Target, a transmembrane regulator from Salmonella enterica I: MSQNNYLIDKRVILDCERMTLSCAGESITISESERSLLIAFYEGLFKKDDLINYVWGRKGVVVSDASYYKLINQLRGSFDKIGLKGASVVTRPRVGVLLSVSIETVE

Starting antibody Fv (heavy chain H:, light chain L:, each numbered sequentially): VH: DVQLVESGGGLVQPGGSRKLSCSASGFTVSDDQMHWVRQAPEKGLEWVAYILRGANFAYYADTVKGRFTISRDDPKNTLFLQMTSLRSEDTAMYYCVRNHKGKGLREDYFWGQGTTLTVSS VL: DIVMTQATSSVPVTPGESVSISCRSSKSLELLKNINRLYWFLQRPGQSPQLLIYRASNRASGVPDRFSGSGSGTAFTLTISRLEAEDVGVYYCMQNLDQRHTFGAGTKLELK

Here is the predicted structure of the unmutated complex.
Amino acid sequence: MSQNNYLIDKRVILDCERMTLSCAGESITISESERSLLIAFYEGLFKKDDLINYVWGRKGVVVSDASYYKLINQLRGSFDKIGLKGASVVTRPRVGVLLSVSIETVE
Amino acid sequence: DVQLVESGGGLVQPGGSRKLSCSASGFTVSDDQMHWVRQAPEKGLEWVAYILRGANFAYYADTVKGRFTISRDDPKNTLFLQMTSLRSEDTAMYYCVRNHKGKGLREDYFWGQGTTLTVSS
Amino acid sequence: DIVMTQATSSVPVTPGESVSISCRSSKSLELLKNINRLYWFLQRPGQSPQLLIYRASNRASGVPDRFSGSGSGTAFTLTISRLEAEDVGVYYCMQNLDQRHTFGAGTKLELK
């Protein structure tokens, strides 16, 4: 069965099979890690260790903190490219990393 | 119709083991976050554990961590709570709970009828 | 763990009146602006709990509009306007801000 697709900020579609973000006829490709990170935000995860564990740990992959910070920056870049602000991926010191925009499943 | 039917409770001696089951219908167990919540006699609600969608990625209350394991069997559409090293404090009604996140950011929690576990000599 | 406090354990009520139930958290439940991870459940006598309010102020499916939720941060209120006899039971607040959920001790509404 296909993975669910997601609607971000009520206007950007995450297509999990194609690994794309799309809005108003424009589309960009994102990485598997970026897709997983968005899904982790949907699941309600925001703490660094929980995000790392969801994106990599549950698949048996061990990564450095540098990989985590790089992924956050990659997602911000992808958001800028599709017309979501990169600042929508919010770092809150001593709390974690969050989306400041909505994310929900689509049918 | 969404239905959740818990089973496997009953009387168990301290130090014993028991596996609770929750048979689900009307939805696919691996598509939603699933929880166990318990209620000791004449007491309030206490969250026990939950498991994320599609994966065996789970979180536990401190009071049960290391003794309880939440899991599911996708072919049987069934959620489990494996309990070991049981204590009298684990005596409670155990509820299976589905947290469904729907369209438009709607959330629902569906609760089963519960199954009673009694840990006593 | 985040401690959820319902200071009032029991409230005698009469059908038709408006009633408010308070819940406080030991830590802010506001994950982002206007997003509070606070939930209200009702357990009627002899029944399993049911969800009334999600994320502080949103009514769950099938919940009458006489139930409303408000508050943010560390202080939350459930209000029942024009209370009906079937609204008696125990009301619990719950937080799911982090992965380890916690409930308040409950507030029982009983007919006078």

All structures and binding effects described here were computed, and none was measured.

## Mutant 1

The swaps were H:L105G, L:L32I and L:K33F. In CDR-H3, H:Leu105 had rested against Ser102 and Glu104 of the target, whose residues carry no prefix. In CDR-L1, L:Leu32 had lain against Leu98 and Ser100, while L:Lys33 had no lasting contact.

Our model estimated that the swaps greatly diminished binding, so the starting design remained the incumbent. L:Ile32 kept both partners and L:Phe33 found none, but H:Gly105 only grazed Glu104. Losing the CDR-H3 leucine's packing was a plausible cause, though it was not tested alone.

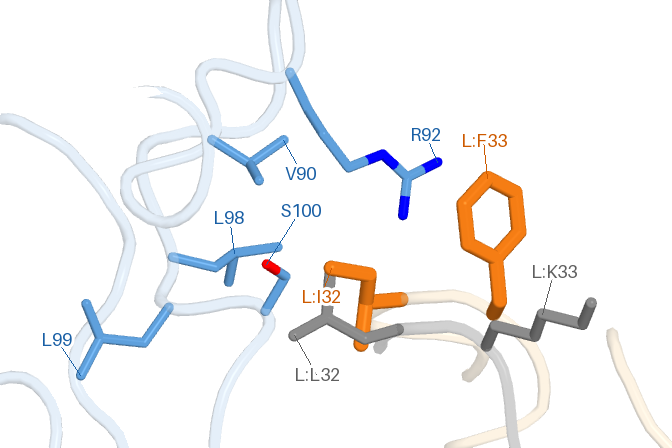
L:L32I and L:K33F near Leu98 and Ser100, with old side chains gray, new ones orange and target residues blue. Each close-up shows one of several predicted models, with close polar atoms joined by dashes; the text goes by what most predictions agree on, which may be fewer bonds.

## Mutant 2

This mutant combined H:Y59W, H:K103R and H:G104D. In CDR-H2, H:Tyr59 had touched Leu45 and Asp50, hydrogen-bonding to the latter. In CDR-H3, H:Lys103 had brushed Glu104 and Glu107, and the H:Gly104 backbone had hydrogen-bonded to Glu104.

The swaps seemed to leave predicted affinity about where it was, and were not kept. H:Trp59 held only Leu45, H:Arg103 skimmed Glu104, and L:Gln99 lost its hydrogen bond to the Gly44 backbone. H:Asp104 kept the backbone bond and formed a salt bridge with Lys10, but sat near the similarly charged Glu104. Gains and losses may have cancelled.

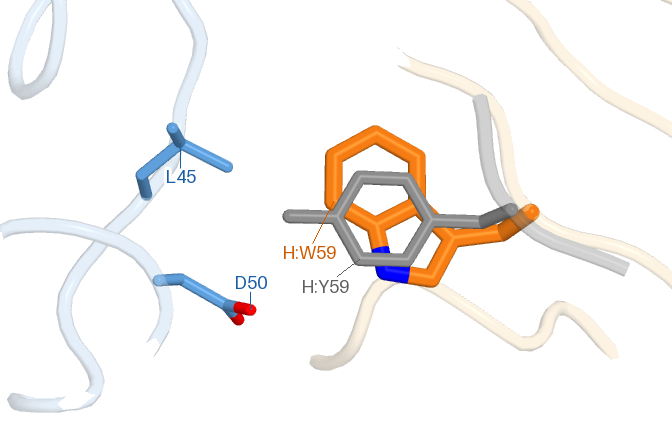
H:Y59W beside Leu45 and Asp50.

## Mutant 3

L:K33N replaced a CDR-L1 lysine that had no regular target partner.

Set against the incumbent, the mutant was predicted to bind more weakly. L:Asn33 hydrogen-bonded to the Ser100 backbone, while L:Gln99 lost its bond to Gly44. Mutant 2 had lost that bond without a net penalty, so the contacts did not clearly explain the decline.

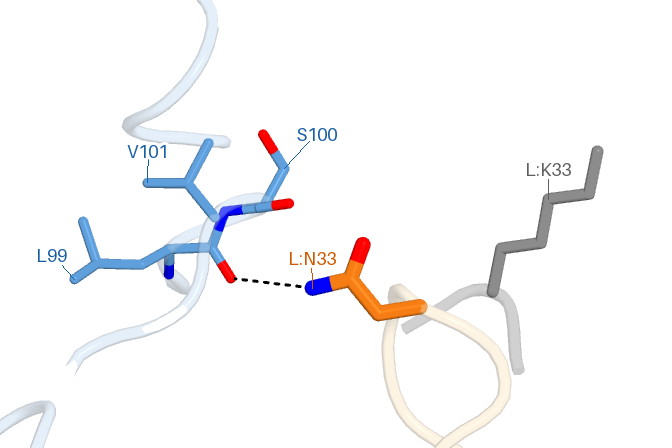
L:K33N with Leu99, Ser100 and Val101.

## Mutant 4

Here H:Q33G and H:F57I accompanied L:K33N. In CDR-H1, H:Gln33 had hydrogen-bonded to the side chain and backbone of Glu43. In CDR-H2, H:Phe57 had leaned on the helical residues Asn53 and Tyr54. L:Lys33 had been unengaged.

The result was a predicted affinity gain, and this mutant became the incumbent. H:Gly33 let go of Glu43, H:Ile57 settled against Tyr54 and Arg58, and L:Asn33 bonded to the Ser100 backbone. Elsewhere, L:Leu32 reached Val90, L:Asp98 met Phe46, and H:Leu105 left Ser102. Since L:K33N alone had been unfavorable, one or both heavy-chain swaps probably mattered, perhaps because the smaller isoleucine fitted the helix better.

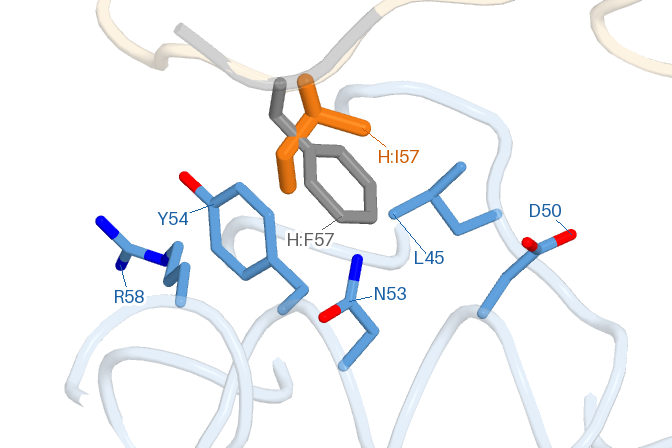
H:F57I beside Asn53, Tyr54 and Arg58.

## Mutant 5

H:R53D reversed a charge in CDR-H2. H:Arg53 had packed against Tyr42 and Glu43, with a salt bridge to Glu43 and a hydrogen bond to Tyr6.

In modelled binding, this entry was a regression from the incumbent. H:Asp53 made none of those contacts and put a negative charge beside Glu43, while H:Leu105 slipped off Glu104. Turning attraction into repulsion was the likely cost.

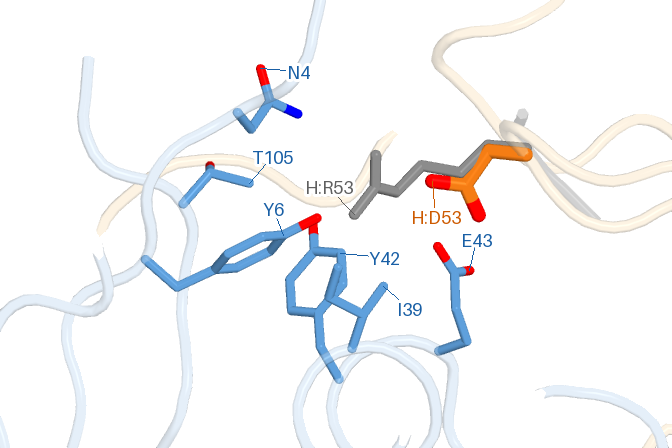
H:R53D among Tyr6, Tyr42 and Glu43.

## Mutant 6

H:G54E added a side chain to a CDR-H2 glycine that had only brushed Met1.

The computed outcome for binding was essentially no change, and the incumbent stayed. H:Glu54 lay against Ser2 and hydrogen-bonded to its backbone. Chain ends are often mobile, which may have made these contacts worth little.

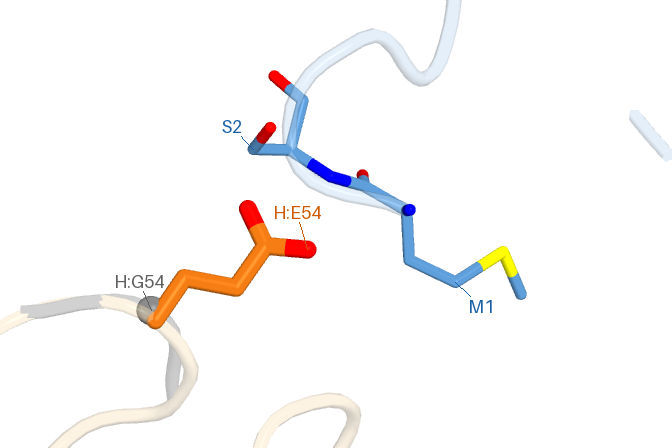
H:G54E next to Met1 and Ser2.

## Mutant 7

The swaps were H:R53Y, L:L32R and L:D98F. H:Arg53 had engaged Tyr6, Tyr42 and Glu43, and L:Leu32 had covered Val90, Leu98 and Ser100. In CDR-L3, L:Asp98 had touched Phe46 and formed a salt bridge with Lys47.

Our model estimated that binding fell sharply. It could not place the antibody reliably, so no new contacts could be read. Removing two salt bridges while bringing a charge to a largely nonpolar patch may have been responsible.

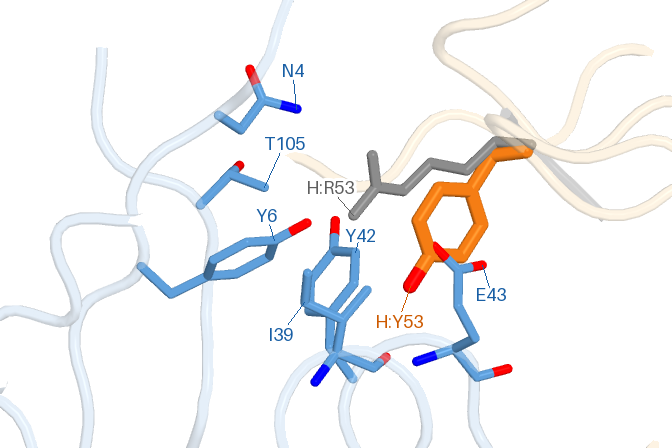
H:R53Y laid onto the incumbent's pose, near Tyr6, Tyr42 and Glu43.

## Mutant 8

This mutant carried H:D31Q, H:L52M and H:G54F. H:Asp31 in CDR-H1 and H:Gly54 had both grazed Met1, while H:Leu52 in CDR-H2 had sat against Glu43 and Tyr54.

Predicted affinity appeared to stay about level, and the swaps were dropped. H:Met52 kept both partners and added Leu45, H:Gln31 had no stable contact, and H:Phe54 just reached Ser2. Methionine probably served as a comparable hydrophobic replacement for leucine.

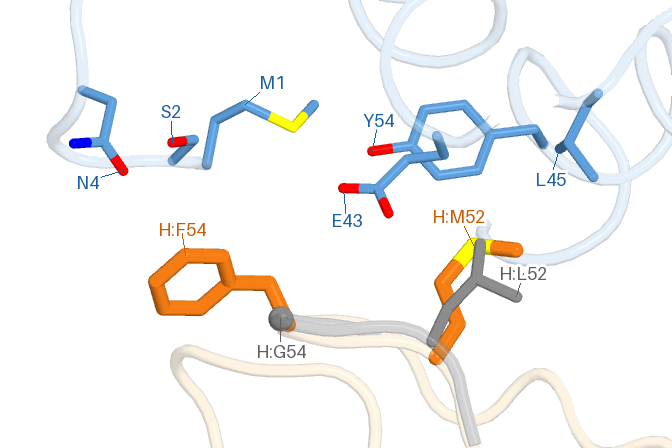
H:L52M and H:G54F with Ser2, Glu43, Leu45 and Tyr54.

## Mutant 9

H:I57F and L:N33K restored two starting residues, alongside H:Y109F in CDR-H3. H:Ile57 had contacted Tyr54 and Arg58, L:Asn33 had bonded to Ser100, and H:Tyr109 had lacked a steady partner.

Compared with the incumbent, the mutant was expected to bind more weakly. H:Phe57 touched only Asn53, and neither L:Lys33 nor H:Phe109 engaged the target. L:Leu32 lost Val90, though the H:Lys101 backbone gained a hydrogen bond to Tyr42. This fitted a preference for H:Ile57 without isolating it.

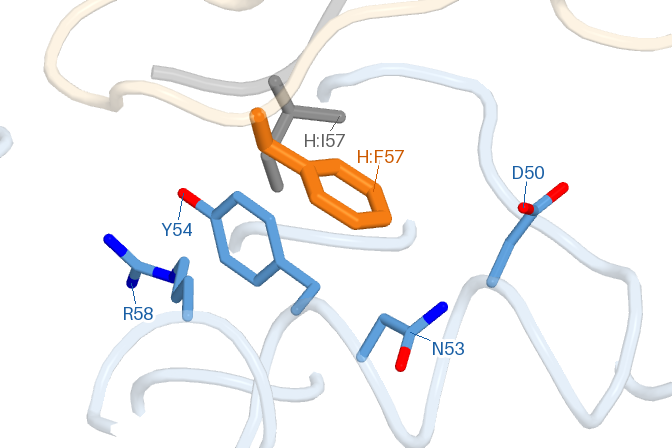
H:I57F beside Asn53, Tyr54 and Arg58.

## Mutant 10

H:R53F, H:G54Y and L:E30W introduced aromatic rings. H:Arg53 had held Tyr6, Tyr42 and Glu43, H:Gly54 had skimmed Met1, and L:Glu30 in CDR-L1 had made no persistent contact.

The swaps gave a predicted affinity loss. H:Phe53 still lay against Tyr42 and Glu43, but without the arginine's polar bonds. H:Tyr54 met Gln3, L:Trp30 met Arg92, and L:Leu97 closed on Phe46. Meanwhile H:Leu105 lost Glu104, L:Asn33 lost Ser100, and L:Asp98 lost Phe46. The added packing apparently could not repay these losses and the missing salt bridge.

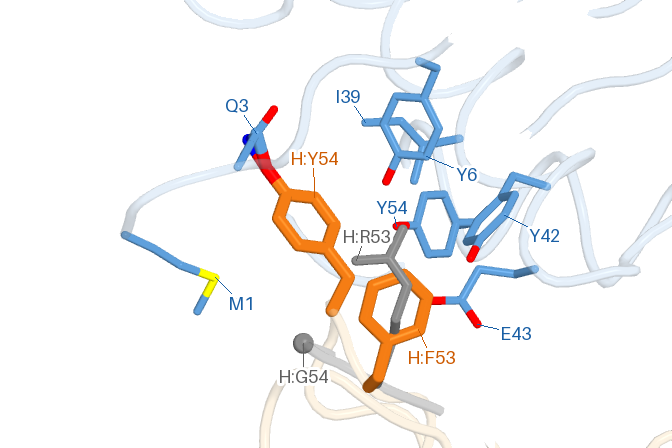
H:R53F and H:G54Y near Gln3, Tyr42 and Glu43.

## Mutant 11

L:L31W enlarged a CDR-L1 leucine that had nestled against Phe46 and Leu98, with its backbone hydrogen-bonded to Arg92.

This entry was a large regression from the incumbent in predicted binding. L:Trp31 touched Gly44, Phe46 and Leu98, but the Arg92 bond was gone. The rigid ring may have been too bulky for the loop to sit well on this hydrophobic patch.

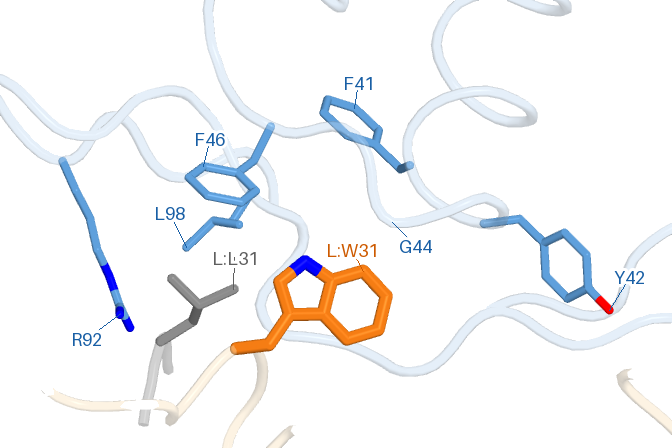
L:L31W among Gly44, Phe46, Arg92 and Leu98.

## Mutant 12

The swaps were H:L52Q, H:G54N and L:L31I. H:Leu52 had contacted Glu43 and Tyr54, H:Gly54 had brushed Met1, and L:Leu31 had engaged Phe46, Leu98 and Arg92.

The computed outcome for binding was a steep decline. No dependable binding geometry emerged, leaving the cause uncertain. A polar glutamine may have weakened the packing on Tyr54, or isoleucine, which branches next to the backbone, may have fitted CDR-L1 poorly.

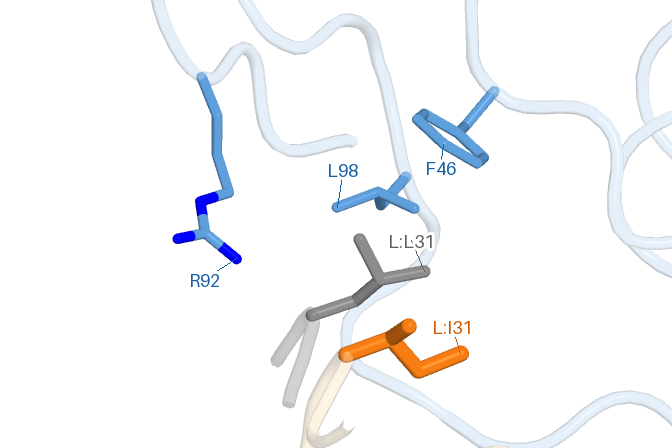
L:L31I with Phe46, Arg92 and Leu98.

## Mutant 13

This mutant combined H:S30I, H:R53H and H:G104E. H:Ser30 in CDR-H1 had grazed Met1, H:Arg53 had held Tyr6, Tyr42 and Glu43, and the H:Gly104 backbone had bonded to the target's Glu104.

Our model estimated that the combination diminished binding. H:His53 kept the packing and hydrogen-bonded to Glu43, but lost the salt bridge and the Tyr6 bond. H:Ile30 found no partner, H:Glu104 retained its backbone bond, and the H:Lys101 backbone bonded to Tyr42. Histidine, being mostly neutral, was probably a poor substitute for arginine.

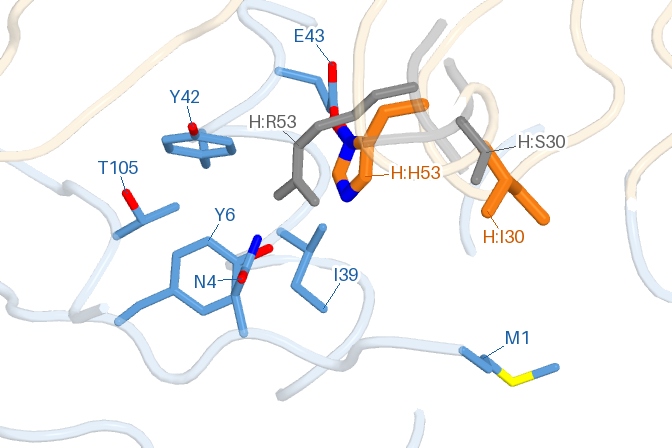
H:R53H and H:S30I near Met1, Tyr6, Tyr42 and Glu43.

## Mutant 14

H:D31N neutralized a CDR-H1 aspartate that had made only glancing contact with Met1.

The swap seemed to leave modelled affinity roughly unchanged, and was not adopted. H:Asn31 touched Met1 just as lightly, suggesting that charge mattered little at this edge of the interface.

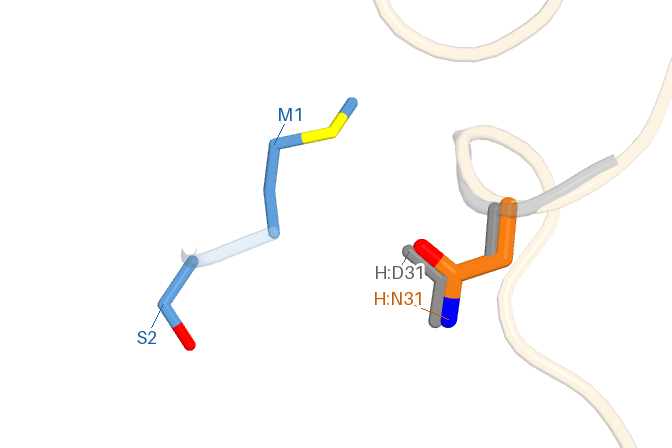
H:D31N next to Met1 and Ser2.

## Mutant 15

L:L31M replaced the leucine that had rested on Phe46 and Leu98 and bonded through its backbone to Arg92.

Mutant and incumbent were predicted to bind about equally, so leucine stayed. L:Met31 kept only Leu98, and the contacts did not explain why this cost so little. Flexible methionine may have fitted where tryptophan could not, which would point to shape more than to the Arg92 bond that both lost.

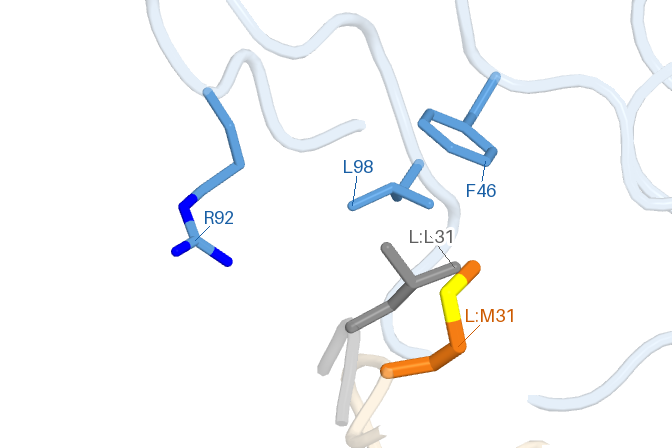
L:L31M with Phe46, Arg92 and Leu98.

## Mutant 16

The swaps were H:R53K, L:N33Q and L:L97V. H:Arg53 had engaged Tyr6, Tyr42 and Glu43, L:Asn33 had bonded to Ser100, and L:Leu97 in CDR-L3 had lightly touched Phe46.

The result was a loss of predicted affinity. H:Lys53 lay against Glu43 without forming a salt bridge, L:Gln33 lost Ser100, and L:Val97 pressed on Phe46. A positive charge alone was apparently insufficient, perhaps because lysine lacks arginine's reach and forked tip, though the other swaps may have contributed.

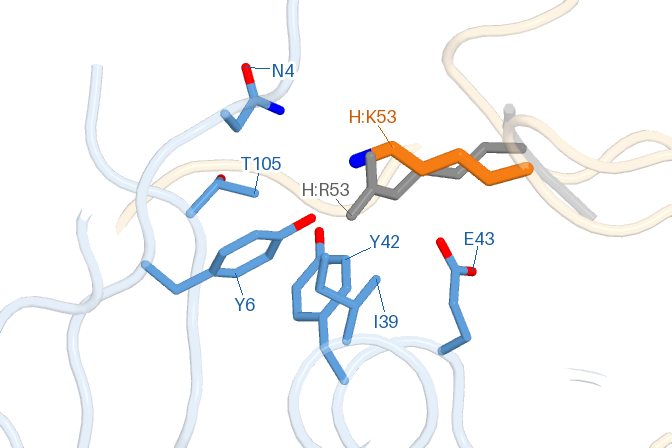
H:R53K among Tyr6, Tyr42 and Glu43.

## Mutant 17

H:K103P replaced a CDR-H3 lysine that had only skimmed Glu104.

This entry improved on the incumbent in predicted binding and took its place. H:Pro103 lightly touched Glu104, Thr105 and Glu107, and the H:Lys101 backbone gained a hydrogen bond to Tyr42. With so little direct contact, proline may have helped by holding the loop in a suitable shape.

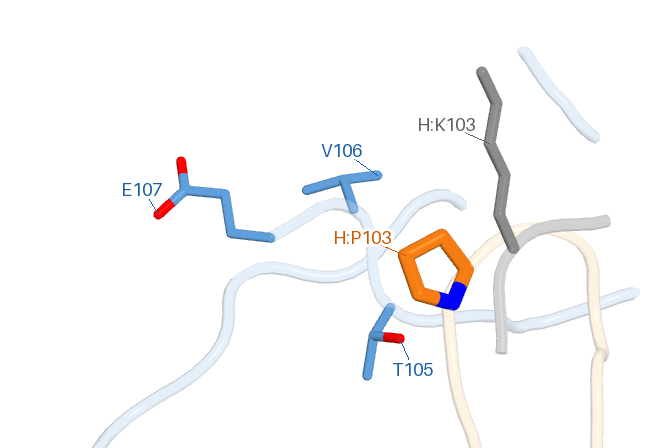
H:K103P beside Thr105, Val106 and Glu107.

## Mutant 18

This mutant carried H:R53P, H:G54R and L:L97Y. H:Arg53 had held Tyr6, Tyr42 and Glu43. In the current incumbent, H:Gly54 had grazed Arg58, and L:Leu97 had brushed Gly44 and Phe46.

The computed outcome for binding was an improvement, making this the incumbent. H:Pro53 packed against Glu43, H:Arg54 took over the salt bridge, and L:Tyr97 settled on Phe46. H:Lys101 also formed a salt bridge with Glu43 and traded its backbone bond to Tyr42 for a side-chain bond to that residue's backbone. L:Asp98 gained packing on Lys47. Unlike earlier replacements of H:Arg53, this one kept Glu43 paired with an arginine, which plausibly explained the difference, although no swap was isolated.

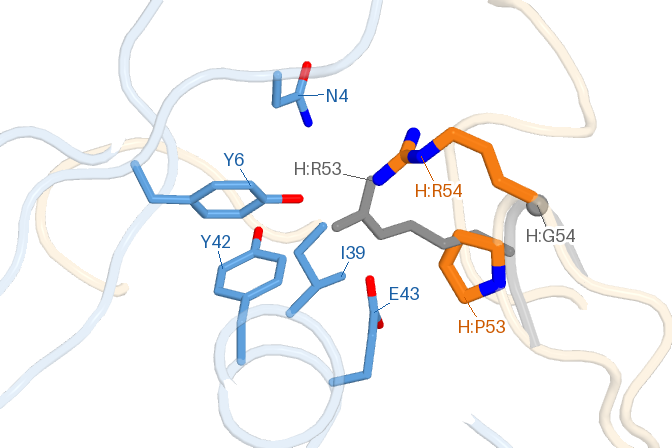
H:R53P and H:G54R near Tyr6, Tyr42 and Glu43.

## What the predictions favored

Mutant 18 was the best design overall, with predicted binding far better than at the start. It carried H:Q33G, H:R53P, H:G54R, H:F57I, H:K103P, L:K33N and L:L97Y.

Its sequence: VH: DVQLVESGGGLVQPGGSRKLSCSASGFTVSDDGMHWVRQAPEKGLEWVAYILPRANIAYYADTVKGRFTISRDDPKNTLFLQMTSLRSEDTAMYYCVRNHKGPGLREDYFWGQGTTLTVSS VL: DIVMTQATSSVPVTPGESVSISCRSSKSLELLNNINRLYWFLQRPGQSPQLLIYRASNRASGVPDRFSGSGSGTAFTLTISRLEAEDVGVYYCMQNYDQRHTFGAGTKLELK

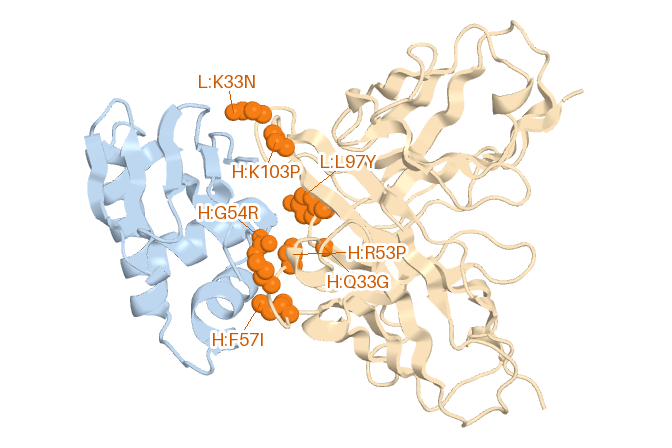
The final complex, with the target pale blue, the binder pale orange and side chains that differ from the start as orange spheres.

The predictions most consistently favored a CDR-H2 arginine paired with Glu43, either H:Arg53 or, in the best design, H:Arg54 beside H:Pro53 and supported by H:Lys101. Nearby, the aliphatic H:Leu52 and H:Ile57 covered Tyr54, and H:Tyr59 hydrogen-bonded to Asp50. In CDR-H3 they favored H:Pro103, the only lone swap that improved predicted binding, with the H:Gly104 backbone and H:Leu105 holding the target's Glu104.

On the light chain, they favored medium-sized hydrophobic side chains on the Phe46 and Leu98 patch: leucine or methionine at L:31 and leucine at L:32. In the best design, CDR-L3 added the L:Tyr97 ring on Phe46 and the L:Asp98 charge opposite Lys47, while L:Gln99 and L:Arg37 of CDR-L1 hydrogen-bonded to the Gly44 backbone.

The clearest things to avoid were an acid at H:53 and tryptophan at L:31. Combined swaps also argued, less directly, against giving up the Glu43 salt bridge, stripping H:Leu105, or making H:Leu52 or L:Leu32 polar. Contacts with the target's N-terminus brought no predicted benefit.